# Mutating a minibinder against an Aquimarina glutaredoxin domain-containing protein

Target sequence: MKKTLYTFILLISYTLVAQEKPVRLVEEILKKRTILYVQNDTDSEKSVFLKVNPTGYRKSAQRPIIKKIPAKSKSQMLILIPLTDVESSYTYNLIVNDELETMQVDRSKGPKKEAPVSSIMRAEHIVFTKKDCKKCELLISKLQAKYIKFREVNIDTKNRYRDYLWELLDKDGYNKSMVAAPLGIISGKLYYPIDNLDGFVELASNKPK

Starting binder: SDEARKDLALSAIEFYAYLIQEVRDGGGEFTEESLERKIRNYEEYLRENFNVSDEELAEARREGEEIYRDLTA

The two are predicted to dock like this:
């Protein structure tokens, strides 16, 4: 049983190593500096782009470095000199000319860009609600009964609409740590408190969505 | 991270713009058309996913061109 486990662990480790890229960044850590190289294990010369974003190193010009790396070779790209009493780290972008197709991001799987909240507020009616809010339920019912389109946003939990609401409240000089629901947006304008539900509904019905 | 993906896409535009200059000078192994198409794919990705402005995209192209001029001057 123990020999079978060791064999399985070795096979997993071997497959992980087999996925190493043939053109890659290689690091040499010395006492007073870190040297960054690009290793080209392929049979052809590669043009590479390297941009390093260091933190905790002596300032160097942060220009991208573009070099041709001969086949089956390692070329020095950059020397980083760490500061004595701080943590140091870096990030980098390494781009190889024949990997241009692999650098293309699949737009169907990339993060979707959400519209800015300010744009949504100009285009839509918004009702901010809390849990267990009878006045919120009544307002929503009145809007629905008149077929008025609106976006319902719960503010009991943090979200980007709640964050923007507090920006608006701050700009309006609201100085309390809590705010009563419901609140509303019509044509980009904030309404709070909503004391007259029928008045709010009428105002929303008169503004094109 | 989203910031890392944005930075990588902008870096790709810089590199492709550099390679276009090399092709125009008779070097390189790609066509200008294929490199320009790759740039447009990254520009579309950046507009759709990060609201990157046309000026920011143009700046990335100019930076790649400037690198080429500096290395070949």
């Amino acid at each position: 049983m123990k020999k079978t486990l060791y064999t399985f662990i070795l096979l997993i480790s071997y497959t992980l190593v087999a996925q190493e890229k043939p053109v890659r960044l290689v690091e040499e850590i010395l006492k007073k500096r870190t040297i960054l190289y690009v290793q080209n294990d392929t049979d052809s010369e590669k043009s590479v782009f390297l941009k390093v974003n260091p933190t905790g190193y002596r300032k160097s010009a942060q220009r991208p470095i573009i070099k041709k790396i001969p086949a089956k070779s390692k070329s020095q790209m950059l020397i980083l000199i760490p500061l004595t009493d701080v943590e140091s780290s870096y990030t980098y972008n390494l781009i190889v000319n024949d990997e241009l197709e692999t650098m293309q991001v699949d737009r169907s799987k990339g993060p979707k860009k959400e519209a800015p909240v300010s744009s949504i507020m100009r285009a839509e009616h918004i009702v901010f609600t809390k849990k267990d809010c009878k006045k919120c339920e009544l307002l929503i019912s009145k809007l629905q009964a008149k077929y008025i389109k609106f976006r319902e946003v719960n503010i009991d939990t943090k979200n980007r609409y709640r964050d923007y609401l507090w920006e608006l409240l701050d700009k309006d000089g609201y100085n309390k740590s809590m705010v009563a629901a419901p609140l509303g947006i019509i044509s980009g304008k904030l309404y709070y408190p909503i004391d007259n539900l029928d008045g709010f509904v009428e105002l929303a019905s008169n503004k094109p969505k | 991270s989203d910031e890392a993906r944005k930075d990588l896409a902008l870096s790709a535009i810089e590199f492709y713009a550099y390679l276009i200059q090399e092709v125009r000078d008779g070097g390189g192994e790609f066509t200008e058309e294929s490199l320009e198409r790759k740039i447009r794919n990254y520009e579309e990705y950046l507009r759709e996913n990060f609201n990157v402005s046309d000026e920011e995209l143009a700046e990335a192209r100019r930076e790649g061109e400037e690198i080429y001029r500096d290395l070949t001057a």

All structures and effects described here are computed predictions, and none has been confirmed by experiment.

## Trial 1: F15V

Binder F15, in helix 1, nestles among target S47, V48, F49, I66, I95 and N97. Can valine stand in?

Result: F15V is predicted to diminish binding sharply, and the model cannot place the binder reliably. Valine probably lacks the ring's reach across this largely hydrophobic patch.

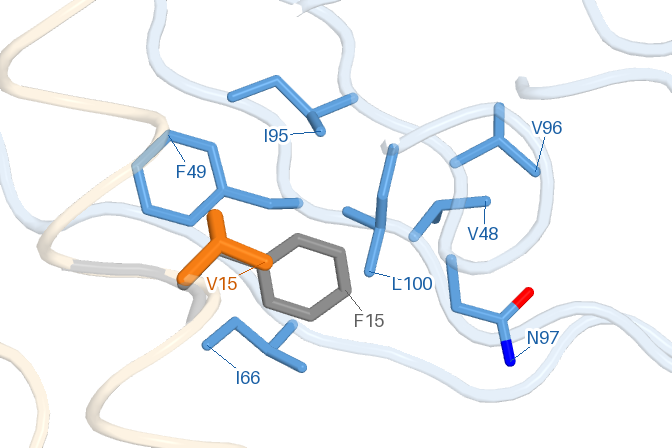
F15V overlaid on the earlier pose near F49, I66 and I95, with the old side chain gray, the new orange and target residues blue. Here and below, any dashes link polar atoms that lie close in one sampled model; the text goes by what most predictions agree on, which may be fewer bonds.

## Trial 2: E22D

Binder E22, also in helix 1, forms a salt bridge with target K68. What if the acid is one carbon shorter?

Result: The mutation is predicted to diminish binding, leaving the pose uncertain. Aspartate keeps the charge but may fall short of the lysine.

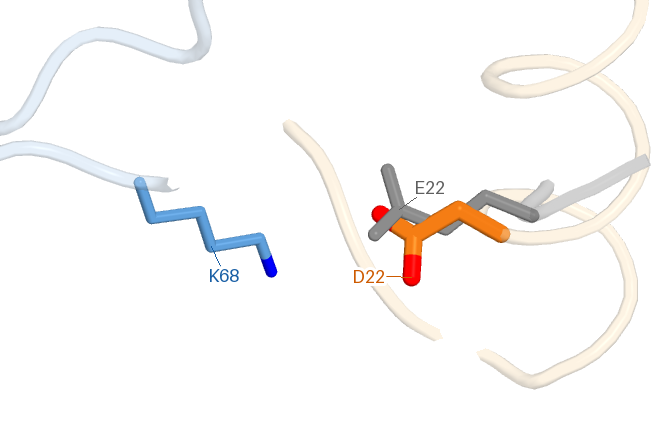
E22D beside target K68.

## Trial 3: E29R + N41Q + L71Q

Binder loop residue E29 hydrogen-bonds to target N97, N41 in helix 2 has no stable contact, and L71 in helix 3 grazes target I66. How does the trio fare?

Result: It is predicted to boost binding and becomes the baseline. In a shifted pose, R29 forms a salt bridge with target D98, Q71 hydrogen-bonds to the I66 backbone, and Q41 stays free. Either new polar contact could contribute.

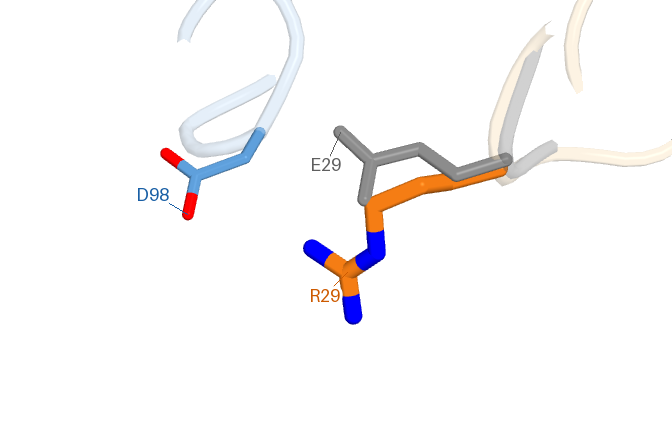
E29R near target D98, with the old binder overlaid on the new pose.

## Trial 4: D7W + R29H + L35M + Q71K

Binder D7, in helix 1, pairs with target K51 and hydrogen-bonds to N93. R29 and Q71 hold their new contacts, while L35 brushes target L100. What does replacing all four do?

Result: The set is predicted to diminish binding. W7 spreads over target K51, N53 and T91 through N93, and K71 keeps the backbone bond, but H29 and M35 make only glancing contacts. The pose shifts, pulling binder Y16 off target L100 and binder I67 off I66. The added bulk may not repay the lost salt bridges and packing.

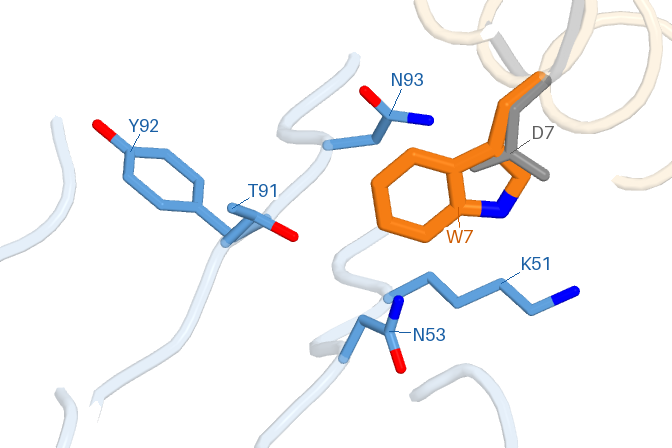
D7W with target K51, N53 and T91 through N93, the old binder overlaid on the new pose.

## Trial 5: F15L

Back at binder F15, in the patch around target F49, is leucine large enough?

Result: Predicted binding is greatly diminished. L15 still meets target F49, I66, I95 and N97 but misses S47 and V48, and binder L8 loses target N93. Hydrophobicity alone seems insufficient without the ring's shape.

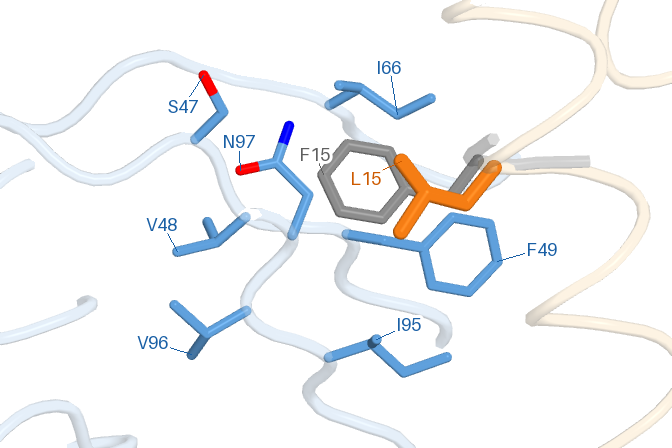
F15L among target S47, V48, F49, I66 and I95.

## Trial 6: E14L + F15I + Y18M

Binder E14 leans on target F49, F15 fills its patch, and Y18 rests against target I66. Can three nonaromatic, hydrophobic residues take over this stretch of helix 1?

Result: They are predicted to diminish binding severely, and no dependable pose emerges. Losing F15 is a plausible cause, though the mutations cannot be separated.

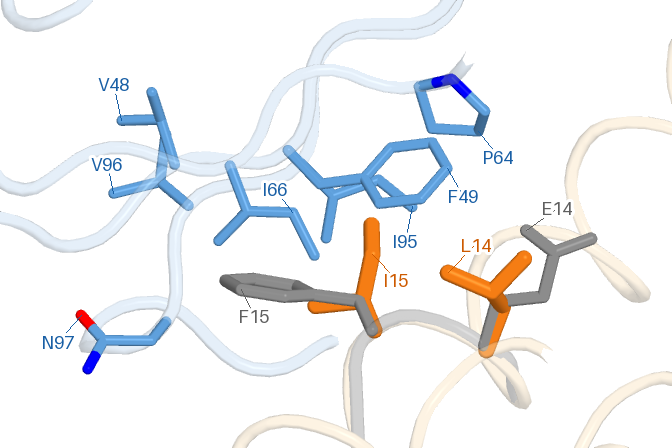
F15I and E14L overlaid on the earlier pose near target F49, P64 and I66.

## Trial 7: S1D + S11D + F15A + Y16L

Binder S1 is free, S11 touches target F49 and hydrogen-bonds to N93, F15 covers its patch, and Y16 meets target L100. What follows from changing them together?

Result: The combination is predicted to diminish binding, though less than F15V or F15L. A15 reaches only target F49, L16 retains L100, and D1 stays free. D11 keeps serine's contacts and adds a salt bridge to target K51, while binder Y42 gains target M103. These gains may cushion the missing ring.

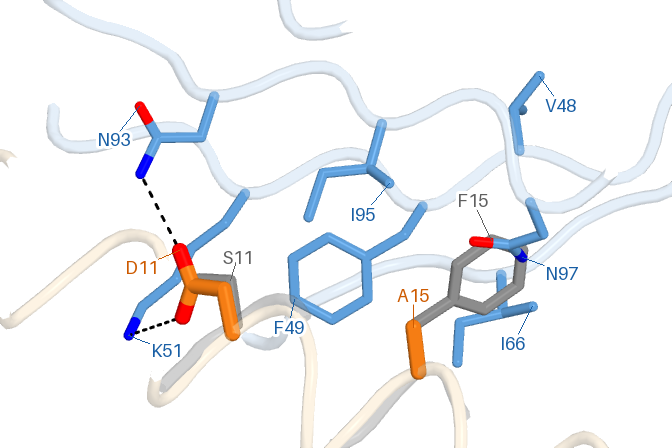
F15A and S11D with target F49, K51 and N93.

## Trial 8: R29T + R40E + Y42R

Binder R29 pairs with target D98, whereas R40 and Y42, in helix 2, have no lasting contact in the baseline. Do these substitutions matter?

Result: Predicted binding is essentially unchanged, so the baseline stays. The pose shifts and none of the new residues engages the target, suggesting the D98 salt bridge is dispensable.

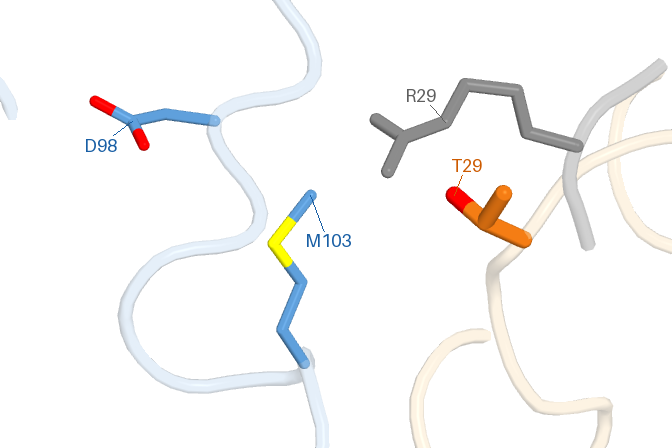
R29T near target D98 and M103.

## Trial 9: F30N

Binder loop residue F30 lies against target N97, D98 and L100. What happens with a small amide there?

Result: F30N is predicted to boost binding and is carried forward. N30 hydrogen-bonds to target N97, and as the pose shifts, binder Y16 leaves target L100 and R29 loses its salt bridge. This polar, acidic target loop may suit a hydrogen-bonding partner better than a ring.

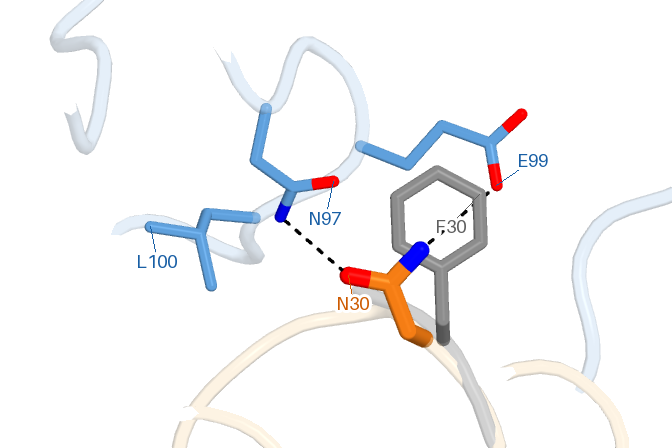
F30N near target N97, E99 and L100, with the old binder overlaid on the new pose.

## Trial 10: D7Y + L8N + F15L + E22D

Binder D7 and E22 pair with target K51 and K68, L8 sits against N93 and I95, and F15 occupies its patch. How does helix 1 respond to four replacements?

Result: The variant is predicted to diminish binding heavily and cannot be docked with certainty. F15L and E22D were each unfavorable alone, and tyrosine removes the charge facing target K51.

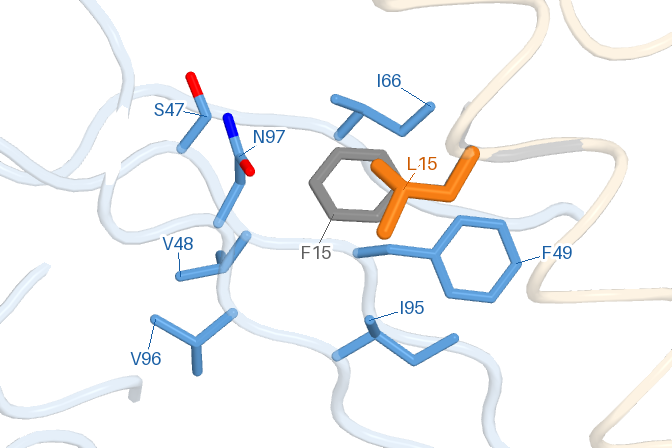
F15L overlaid on the earlier pose near target F49, I66 and I95.

## Trial 11: E14M + R40E + N49E + N51G

Binder E14 now only skims target F49 and P64. Binder R40, N49 and N51, in helix 2 and the following loop, make no persistent contact. What do these mutations bring?

Result: Together they are predicted to boost binding, giving a new baseline. The pose shifts and M14 settles against target F49 and P64, while the other three remain unengaged. Flexible, nonpolar methionine plausibly suits those rings better than glutamate, although its contribution is not isolated.

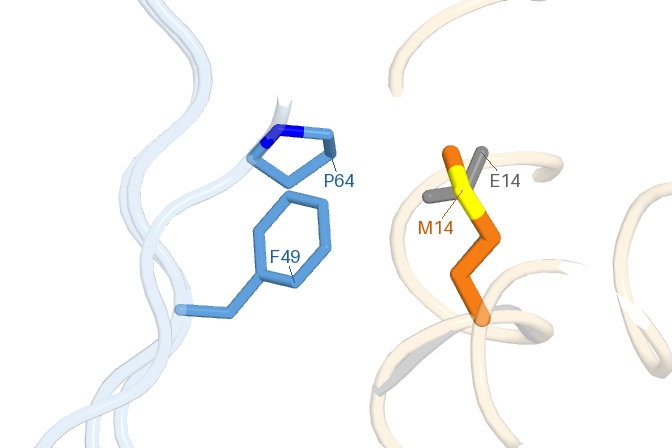
E14M with target F49 and P64, the old binder overlaid on the new pose.

## Trial 12: F15L + E48L + Q71F

Binder F15 holds its patch, E48 in helix 2 is free, and Q71 bonds to the backbone of target I66. How do two leucines and a phenylalanine compare?

Result: They are predicted to diminish binding steeply, with no trustworthy pose. F15L may be sufficient explanation, and phenylalanine also lacks glutamine's hydrogen-bonding side chain.

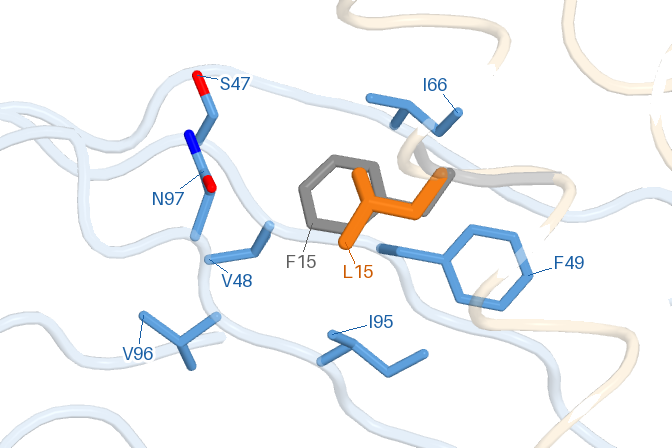
F15L overlaid on the earlier pose near target V48, F49 and I95.

## Trial 13: D2E

Binder D2, at the start of helix 1, has no regular target partner. Does a longer acid make a difference?

Result: Predicted binding holds about level, and the baseline is kept. The pose shifts, but E2 finds no partner either.

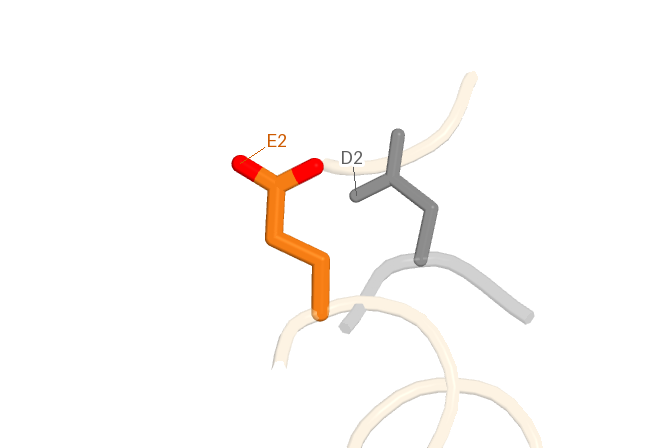
D2E, with no target residue close enough to draw.

## Trial 14: L8F + F15I + L19P + I67E

Binder L8 contacts target N93 and I95, F15 its patch, and L19 target N97, while I67 in helix 3 rests on target P64 and I66. What if all four change?

Result: Binding is predicted to diminish drastically, and the placement is unreliable. Besides the loss of F15, proline may disrupt helix 1, and glutamate brings charge to a nonpolar contact.

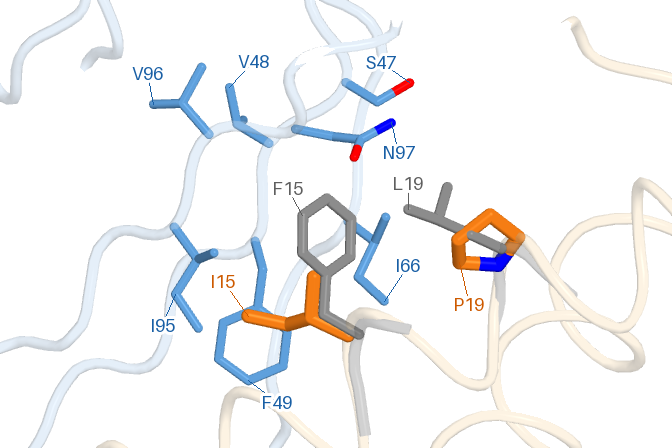
F15I and L19P overlaid on the earlier pose near target F49, I66 and N97.

## Trial 15: L8F

Binder L8 lies against target N93 and I95. What does phenylalanine do here on its own?

Result: It is predicted to diminish binding. The binder adopts a different pose, with F8 among target S47, V48, F49, I66, I95 and N97, the baseline partners of F15. A second ring apparently competes for the same patch.

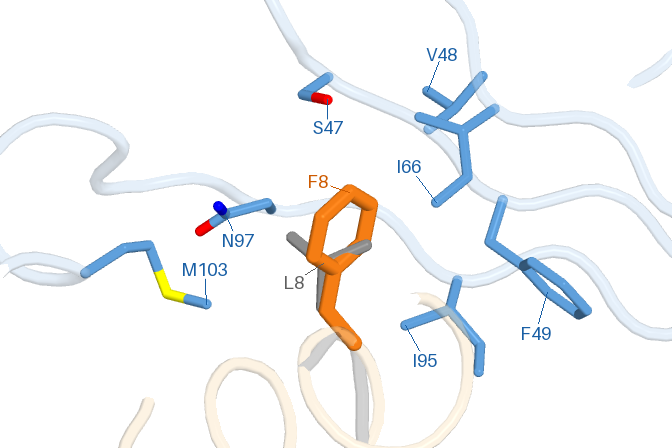
L8F near target F49, I66 and I95, with the old binder overlaid on the new pose.

## Trial 16: F15M + Y18W + N30K

Binder F15 fills the patch, Y18 touches target I66, and N30 bonds to target N97. How do longer side chains perform?

Result: A large drop in binding is predicted. In a shifted pose, M15 reaches target L100 but loses I66 and I95, W18 retains I66, and K30 forms a salt bridge with target E101. Binder Y16 regains target L100, while R29 leaves target E99. The peripheral gains probably cannot offset a poorly filled patch.

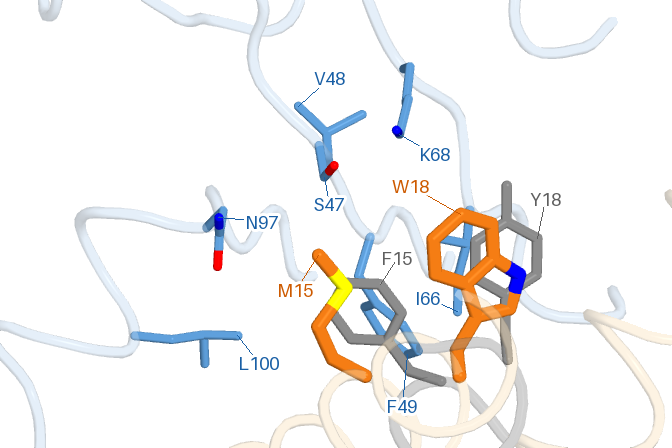
F15M and Y18W with target F49, I66 and L100.

## Trial 17: D7S + S11D + F15Q + L19I

Binder D7 and S11 both bond to target N93, with D7 also engaging K51 and S11 touching F49. F15 and L19 share target N97. What comes of a more polar helix face?

Result: It is predicted to diminish binding greatly, and the pose is unresolved. Glutamine likely matches the hydrophobic patch poorly, though the other mutations may contribute.

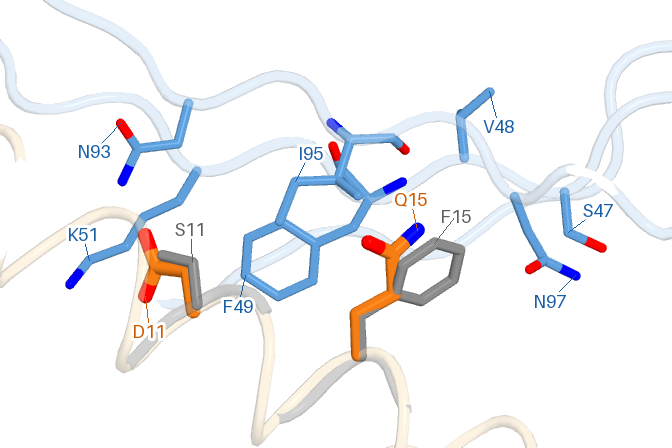
F15Q and S11D overlaid on the earlier pose near target F49, K51 and N93.

## Trial 18: S11A + N30F + S34D + K38E

Binder S11 and N30 hydrogen-bond to target N93 and N97 respectively, while S34 and K38 in helix 2 are free. How does this set fare?

Result: Predicted binding diminishes markedly, with no credible pose. Both side-chain hydrogen bonds become impossible, and the added acids may be repelled by the target's acidic loop.

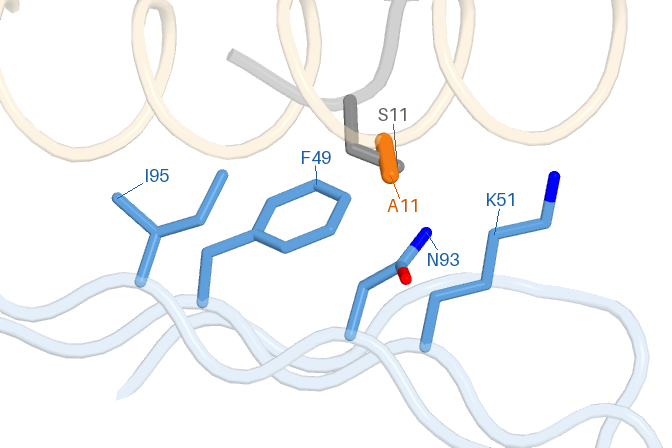
S11A overlaid on the earlier pose near target F49 and N93.

## What the target wants

The best design comes from trial 11 and carries E14M + E29R + F30N + R40E + N41Q + N49E + N51G + L71Q. It is predicted to bind far better than the start, with a confidently modelled interface.

Final binder: SDEARKDLALSAIMFYAYLIQEVRDGGGRNTEESLERKIEQYEEYLREEFGVSDEELAEARREGEEIYRDQTA

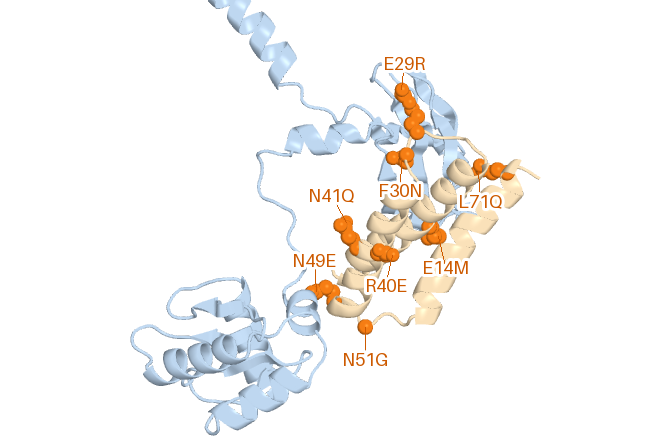
The final complex, with the target pale blue, the binder pale orange and mutated side chains as orange spheres.

The predictions favor phenylalanine at binder position 15, in the patch around target F49, I66 and I95. Every variant replacing it fares worse. Nonpolar contacts from binder L8, M14, Y18, L19 and I67 surround it.

At the rim, they favor charged and polar partners: binder D7 for target K51, the longer acid E22 for K68, and D70 for R63. Binder S11, N30 and Q71 supply hydrogen bonds to target N93, N97 and the I66 backbone. Only the preferences at 8, 15, 22 and 30 rest on single mutations, and positions 2 and 29 appear more tolerant.

The predictions argue against replacing F15, shortening E22, or placing phenylalanine at binder position 8 or 30.